Biochemist: How does a nanobody grip a surface that mixes greasy side chains with charges and polar groups that water already satisfies? The target is NADH dehydrogenase [ubiquinone] 1 alpha subcomplex subunit 2.

Target: MAASVVRGIGSNLAKNLREIRLHLCQTSPASQGARDFVEQHYVELKKANPTFPILIRECSGVQPKLWARSDFGKESSVALDNMNADQVAKVLETVVTS

Starting nanobody: EVQLVESGGGVVQPGGSLRLSCAASGFTVSKNAMYWYRQAAGIERELIASIIILDITAYVDSVKGRFTISRDNSENTMYLQMNSLRAEDTGLYYCAKDKEDTPYGSVTDENLLYWGQGTLVTVSS

The two are predicted to dock like this:
């Protein structure tokens, strides 16, 4: 299961999406999973999707959120509070495949 | 009209268990992110558990491994199973839902949530 982000998403971010933004706080416990996700998976995901915008926005005190913009102007956000890195990865996979 | 009605609170000894229920109407529980908060005397409400799309669940560290959030679409009800209760778990427990229907959740402001009335849990020390 450790490689599920790569297998489930691979190079497919641009298939249905135009942009991903990940908001997180550097220090809060609620953002720990979001921070861990970036540390564990960002480089691999970016290498598989080199021209796709993946924006990491760190703000003090911000709640962790994943924002995704799709092809038809549709934008979704998902609260990531208190998730671990694997759960954050599963959320991203769900958003990419929907 | 959206309504959330908590039940199942009570008095238990440390180490005991309770199951809280949040009966919902006016929306479909399985299609919406939902939350449990708790409030101890003199403290602000604290998000302790959430359930979102595909039944992905998250918990604050103080309750991980002891509390389990779940939901039953056939009864349109969310649950919080609380095991290994401690004195510090004493408080008023609320279920909540974003005012806008969303399976993903986006809560950042308590004014953007619908709330239940709360159910009291007392863990005698």
């Amino acid at each position: 299961m450790a490689a599920s982000v790569v297998r489930g998403i691979g190079s497919n971010l641009a298939k249905n999406l135009r942009e991903i933004r990940l908001h997180l706080c550097q220090t809060s416990p609620a953002s720990q999973g979001a921070r861990d996700f970036v540390e564990q998976h960002y480089v691999e995901l970016k290498k598989a999707n080199p021209t796709f915008p993946i924006l990491i926005r760190e703000c003090s005190g911000v709640q962790p959120k994943l924002w995704a913009r799709s092809d038809f102007g549709k934008e979704s956000s998902v609260a990531l509070d208190n998730m671990n890195a694997d759960q954050v990865a599963k959320v991203l996979e769900t958003v990419v495949t929907s | 009209e959206v309504q959330l009605v908590e039940s199942g609170g009570g008095v238990v000894q440390p180490g005991g268990s309770l199951r809280l229920s949040c009966a919902a109407s006016g929306f479909t529980v399985s299609k919406n992110a939902m939350y449990w908060y708790r409030q101890a005397a003199g403290i602000e409400r604290e998000l302790i558990a959430s359930i979102i799309i595909l039944d992905i669940t998250a918990y604050v560290d103080s309750v991980k491994g002891r509390f389990t959030i779940s939901r039953d679409n056939s009864e349109n009800t969310m649950y919080l199973q609380m095991n290994s209760l401690r004195a510090e778990d004493t408080g008023l427990y609320y279920c909540a839902k974003d005012k806008e229907d969303t399976p993903y959740g986006s809560v950042t402001d308590e004014n953007l949530l619908y709330w239940g009335q709360g159910t009291l849990v007392t863990v005698s020390s």

Structural biologist: It has to repay the cost of displacing that water. All structures and binding effects here are computed, not measured. Numbering is sequential along each chain, not by an antibody scheme.

Biochemist: Call the best binder so far the reference. Are leucine 54 to glutamate, threonine 108 to asparagine and glutamate 110 to proline likely to harm binding? Leu54 meets target Thr94, Thr108 grazes target Gln63 and Lys65, and Glu110 has no steady partner.

Structural biologist: No, they are predicted to help, and this becomes the reference. Asn108 settles against target Gln63, Glu54 makes only glancing contact and Pro110 none that lasts. No single substitution can be credited.

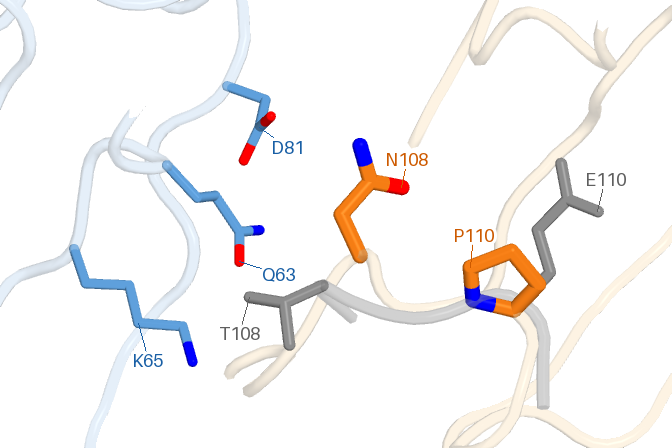
Threonine 108 to asparagine and glutamate 110 to proline near target Gln63, Lys65 and Asp81, with old side chains gray, new ones orange and target residues blue. These views use one predicted model apiece and draw its polar contacts as dashes; the text follows the consensus of the predictions, so the two can differ.

Biochemist: Would threonine 57 to leucine make the complex more or less stable? Thr57 has a backbone hydrogen bond to target Gln87.

Structural biologist: More stable, as modelled, so it is kept. The same bond persists, leaving the gain unexplained.

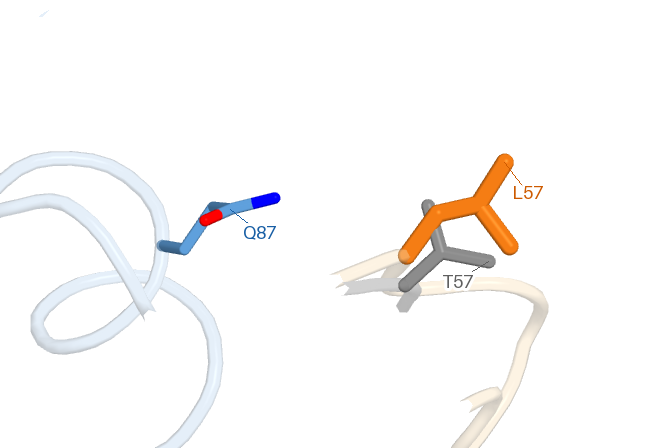
Threonine 57 to leucine beside target Gln87.

Biochemist: Tell me if leucine 57 to proline, tyrosine 59 to phenylalanine and asparagine 108 to tryptophan compromise binding. Leu57 bonds to target Gln87, Tyr59 grazes target Asn82, and Asn108, against target Gln63, now also hydrogen-bonds to target Asp81.

Structural biologist: Yes, predicted binding falls sharply. Those contacts survive, so the cause is unclear; proline's rigidity or tryptophan's bulk may strain the loops.

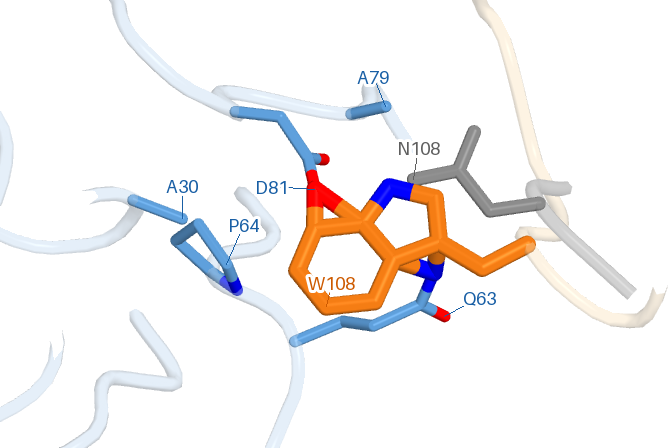
Asparagine 108 to tryptophan near target Gln63 and Asp81.

Biochemist: Are isoleucine 52 to glutamate, isoleucine 56 to aspartate and alanine 58 to threonine likely harmful? All three touch target Met83, with Ile56 also reaching the target's Gln87 and Lys90, and Ala58 its Asn82.

Structural biologist: Yes, likely very harmful, with no reliable pose predicted. Burying carboxylates against methionine is probably costly.

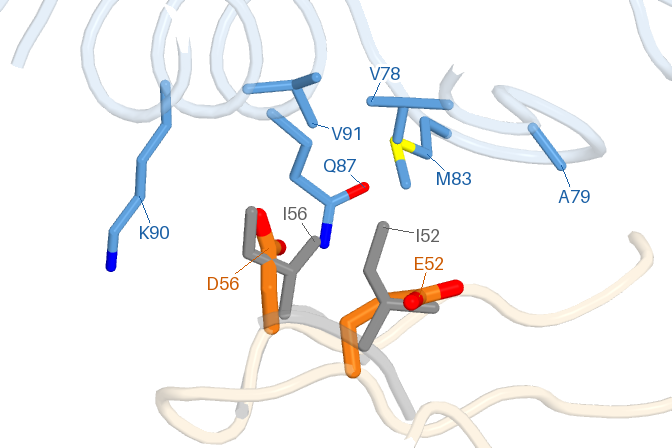
Isoleucine 52 to glutamate and isoleucine 56 to aspartate, overlaid on the reference pose near target Met83 and Lys90.

Biochemist: With only alanine 58 to valine, against target Asn82 and Met83, is the complex more or less stable?

Structural biologist: Less stable, by prediction. Valine keeps both neighbours, but binder Leu47 leaves target Asp81 and binder Ser106 loses its backbone bond to target Lys65. The extra bulk may shift the binder.

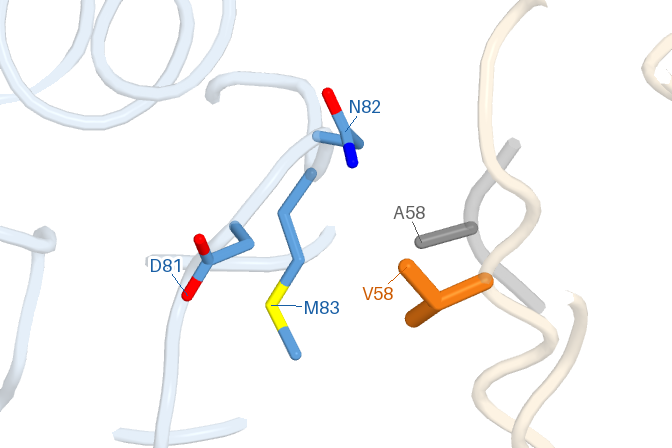
Alanine 58 to valine beside target Asn82 and Met83.

Biochemist: Do alanine 58 to glutamine, tyrosine 59 to histidine and asparagine 108 to histidine compromise binding? The first two adjoin target Asn82, the third target Gln63 and Asp81.

Structural biologist: Yes, severely in the prediction, which finds no convincing complex. Glutamine may crowd position 58.

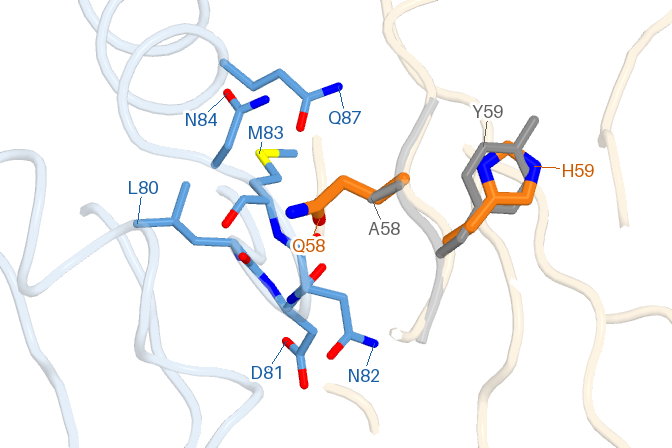
Alanine 58 to glutamine and tyrosine 59 to histidine, overlaid on the reference pose near target Asn82 and Met83.

Biochemist: Is harm likely from isoleucine 53 to leucine, leucine 57 to threonine and asparagine 108 to threonine? Ile53 rests on target Val91 and Thr94; the others bond to target Gln87 and Asp81.

Structural biologist: Yes, weaker binding is expected. Positions 53 and 57 keep their contacts, while Thr108 bonds to target Gln63 instead. Undoing the helpful Leu57 probably contributes.

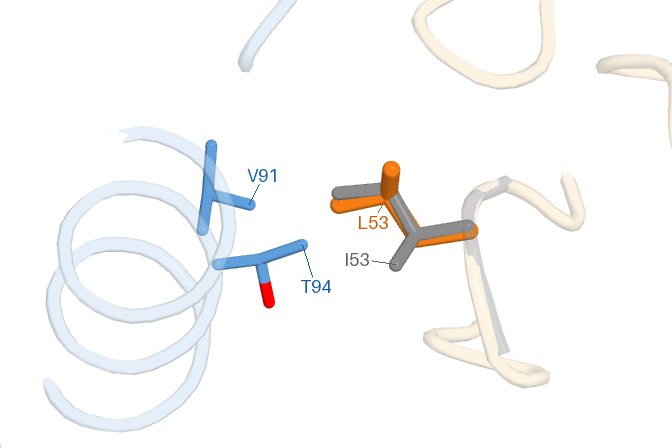
Isoleucine 53 to leucine beside target Val91 and Thr94.

Biochemist: Would isoleucine 53 to glutamine, isoleucine 56 to serine and tyrosine 104 to threonine raise or lower stability? The isoleucines cover the target helix around Lys90. Tyr104 lies on target Val78, pairs backbones with target Ala79 and bonds to target Ser98.

Structural biologist: Predicted stability is far lower, and the pose is uncertain. These polar replacements probably give up too much hydrophobic packing.

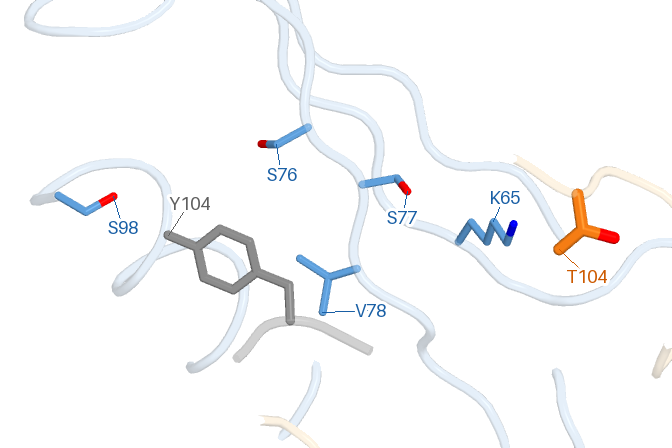
Tyrosine 104 to threonine, overlaid on the reference pose near target Val78 and Ser98.

Biochemist: Tell me if tyrosine 59 to histidine alone compromises binding. Tyr59 just brushes target Asn82.

Structural biologist: Yes, computed binding weakens. Histidine brushes the same residue, so the contacts don't explain it.

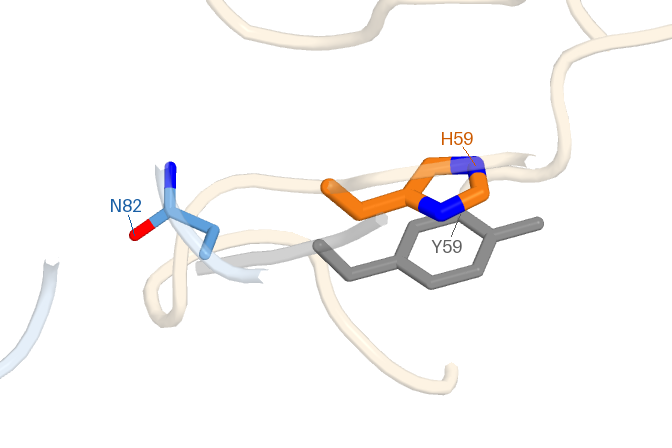
Tyrosine 59 to histidine beside target Asn82.

Biochemist: Are isoleucine 53 to leucine, isoleucine 56 to valine and tyrosine 59 to arginine likely harmful? The isoleucines meet the target helix, and Tyr59 skims target Asn82.

Structural biologist: Yes, a large loss is predicted, without a dependable pose. Valine may underfill its space, or losing Tyr59 may matter again.

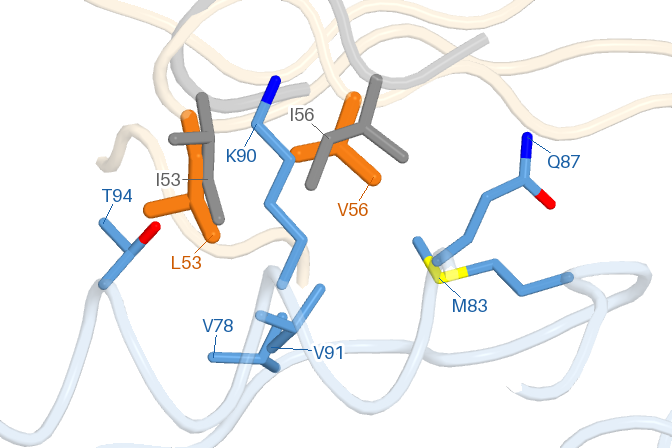
Isoleucine 56 to valine and isoleucine 53 to leucine near target Met83, Val91 and Thr94.

Biochemist: How does stability respond to isoleucine 56 to serine, tyrosine 104 to methionine and glycine 105 to leucine? Ile56 touches target Met83 and the helix; the others pair backbones with target Ala79.

Structural biologist: The modelled complex is much less stable, its arrangement unresolved. Serine probably sacrifices packing, and leucine may obstruct the strand pairing.

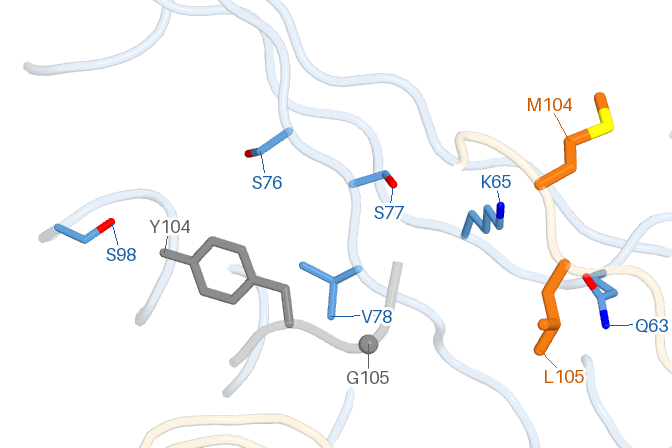
Tyrosine 104 to methionine and glycine 105 to leucine, overlaid on the reference pose near target Ser77 and Val78.

Biochemist: Do leucine 57 to threonine, asparagine 108 to threonine and leucine 112 to aspartate compromise binding? The first two bond to target Gln87 and Asp81; Leu112 lacks steady contact.

Structural biologist: Yes, greatly, and the prediction offers no trustworthy pose. Both threonines appear in an earlier weaker design, so aspartate need not be responsible.

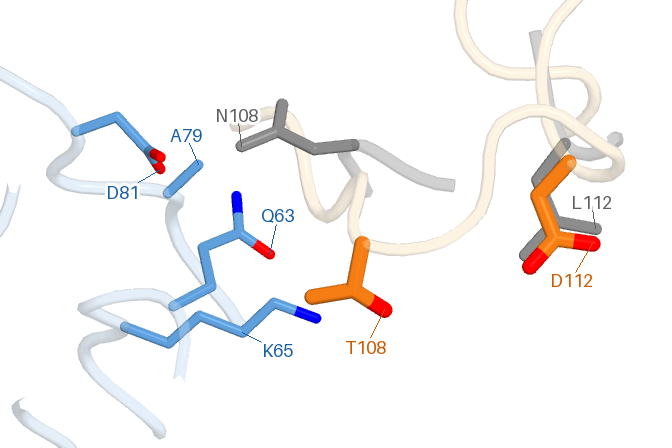
Asparagine 108 to threonine and leucine 112 to aspartate, with target Gln63 and Asp81.

Biochemist: Are alanine 58 to leucine, serine 106 to glutamine and asparagine 108 to alanine likely to hurt? Their respective target partners are Asn82 and Met83, Lys65 and Ser77, and Gln63 and Asp81.

Structural biologist: Yes, predicted binding is far poorer, with no clear placement. Crowding at 58 and removing Asn108's amide are plausible causes.

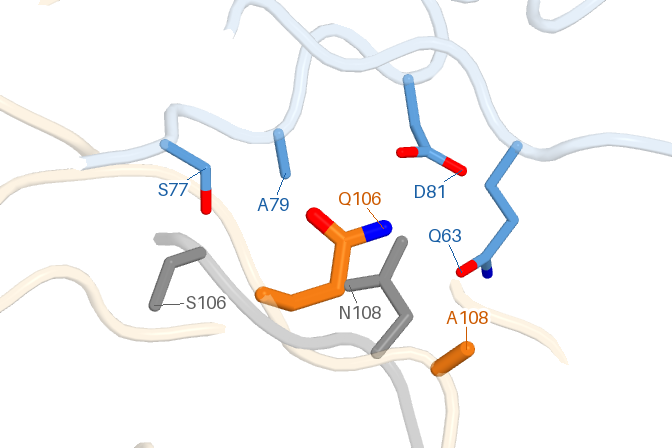
Serine 106 to glutamine and asparagine 108 to alanine, overlaid on the reference pose near target Gln63, Ser77 and Asp81.

Biochemist: With valine 29 to isoleucine, isoleucine 53 to leucine and leucine 112 to aspartate, is the complex more or less stable? Only Ile53 steadily touches the target, at Val91 and Thr94.

Structural biologist: More stable, by prediction, making this the reference. Leu53 additionally reaches target Val78, and binder Asp55 gains a salt bridge to target Lys90. Binder Tyr104 gains target Ser77 but loses its Ser98 bond. Leu53 may help, though it also occurs in weaker designs and is never changed alone.

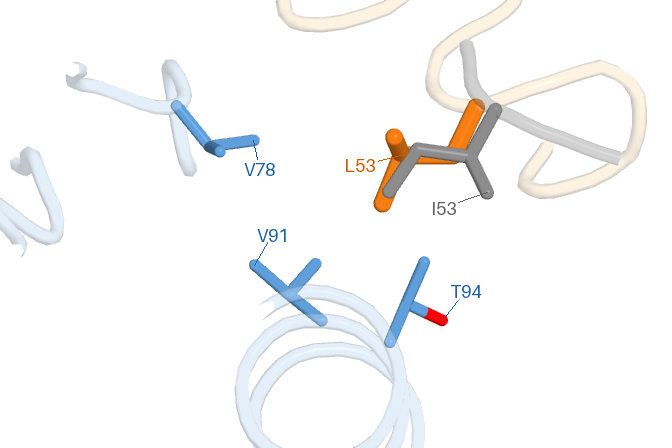
Isoleucine 53 to leucine among target Val78, Val91 and Thr94.

Biochemist: Tell me if leucine 57 to threonine, alanine 58 to serine and asparagine 108 to valine compromise binding. Their target partners include Gln87, Met83 and Asp81, respectively.

Structural biologist: Yes, expected binding drops steeply, and no firm pose emerges. Losing Leu57 and the Asn108 hydrogen bond could both contribute.

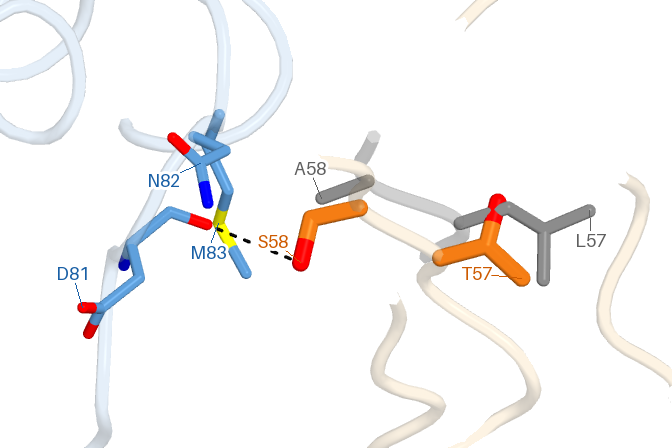
Alanine 58 to serine and leucine 57 to threonine near target Asn82 and Met83.

Biochemist: Are isoleucine 52 to leucine, tyrosine 59 to leucine and tyrosine 104 to valine likely harmful? Ile52 meets target Met83, Tyr59 grazes target Asn82, and Tyr104 spans target Ser76 to Ala79.

Structural biologist: Yes, very harmful in the prediction, with no credible pose. Hydrophobicity without the matching shape seems insufficient.

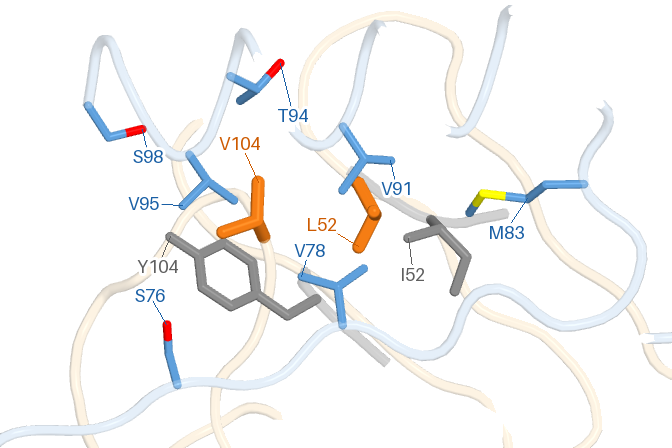
Tyrosine 104 to valine and isoleucine 52 to leucine near target Val78 and Met83.

Biochemist: Would leucine 53 to isoleucine, serine 106 to arginine and asparagine 108 to tyrosine raise or lower stability? Leu53 bridges target Val78 and the helix, Ser106 now only skims the target around Lys65, and Asn108 bonds to target Asp81.

Structural biologist: Computed stability is much lower. Ile53 loses target Val78, Arg106 barely engages, and Tyr108 moves to target Lys65 and Trp67. Binder Tyr104 leaves target Ser76 and Ser77, suggesting a displaced loop.

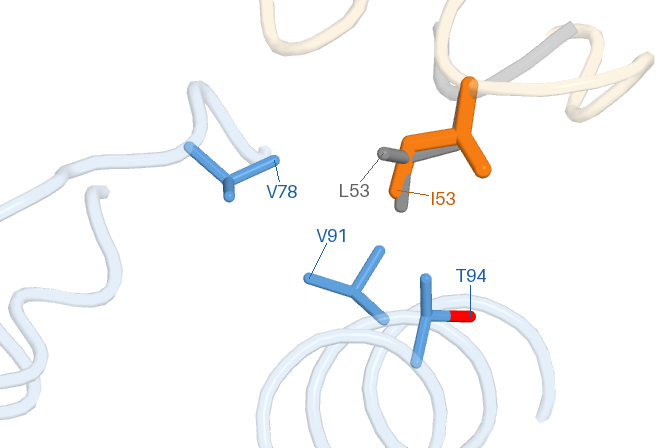
Leucine 53 to isoleucine among target Val78, Val91 and Thr94.

Biochemist: Do isoleucine 56 to methionine, tyrosine 104 to phenylalanine and glycine 105 to serine compromise binding? Ile56 covers target Met83 and the helix, Tyr104 pairs with target Ala79, and Gly105 now only brushes that strand.

Structural biologist: Yes, heavily, as modelled. Met56 keeps its partners and Ser105 bonds to the strand's backbone, but Phe104 loses its pairing and turns toward target Thr94 and Val95. Binder Asp55's salt bridge also goes, so the rearrangement may cost more than it gains.

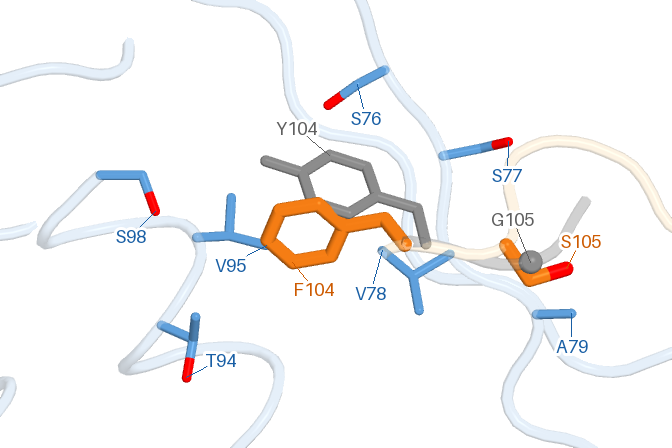
Tyrosine 104 to phenylalanine and glycine 105 to serine near target Val78, Ala79, Thr94 and Val95.

Biochemist: Are leucine 57 to glutamine, tyrosine 104 to leucine and valine 107 to isoleucine likely harmful? Leu57 bonds to target Gln87, Tyr104 lines the target strand, and Val107 grazes target Gln63.

Structural biologist: Yes, predicted binding weakens. Gln57 keeps the bond and Ile107 meets target Ala79, but Leu104 retains only target Val78. Binder Leu53, Asp55 and Ile56 lose target Val91, Lys90 and Met83 respectively, suggesting wider loosening.

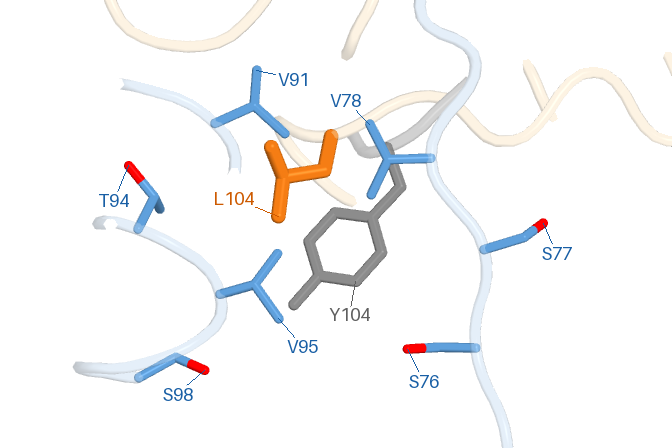
Tyrosine 104 to leucine near target Ser76, Ser77 and Val78.

Biochemist: Which design is best overall?

Structural biologist: The one carrying Ile29, Leu53, Glu54, Leu57, Asn108, Pro110 and Asp112. It is predicted to bind far better than the start, with moderate confidence in its interface.

Its sequence: EVQLVESGGGVVQPGGSLRLSCAASGFTISKNAMYWYRQAAGIERELIASIILEDILAYVDSVKGRFTISRDNSENTMYLQMNSLRAEDTGLYYCAKDKEDTPYGSVNDPNDLYWGQGTLVTVSS

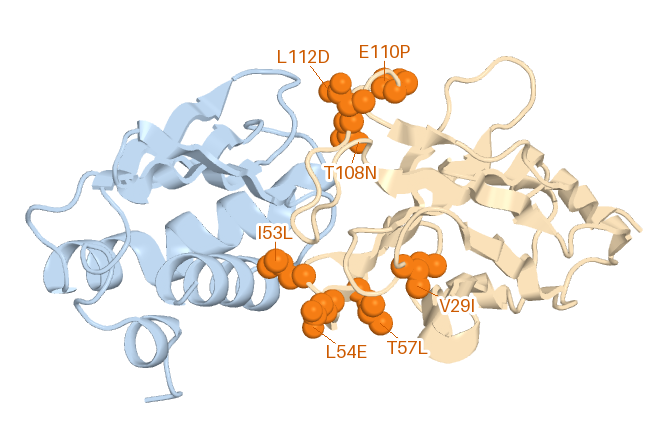
The whole complex, with the target pale blue, the binder pale orange and side chains that differ from the start as orange spheres.

Biochemist: So what does this target want from a binder?

Structural biologist: The predictions favor aliphatic Ile52, Leu53 and Ile56 in the binder's CDR2 loop, covering target Val78, Met83 and Val91, with binder Asp55 pairing with target Lys90. In CDR3, they favor Tyr104 along the target strand, backbone-bonded to Ala79, and the small amide of Asn108 by target Gln63 and Asp81. These preferences are inferred from contacts and grouped substitutions.

Single substitutions give firmer support to leucine over threonine at binder position 57, alanine over valine at 58, and tyrosine over histidine at 59. The predictions argue against bulk at 58, polar or charged groups on the hydrophobic patch, large rings at 108 and replacing Tyr104.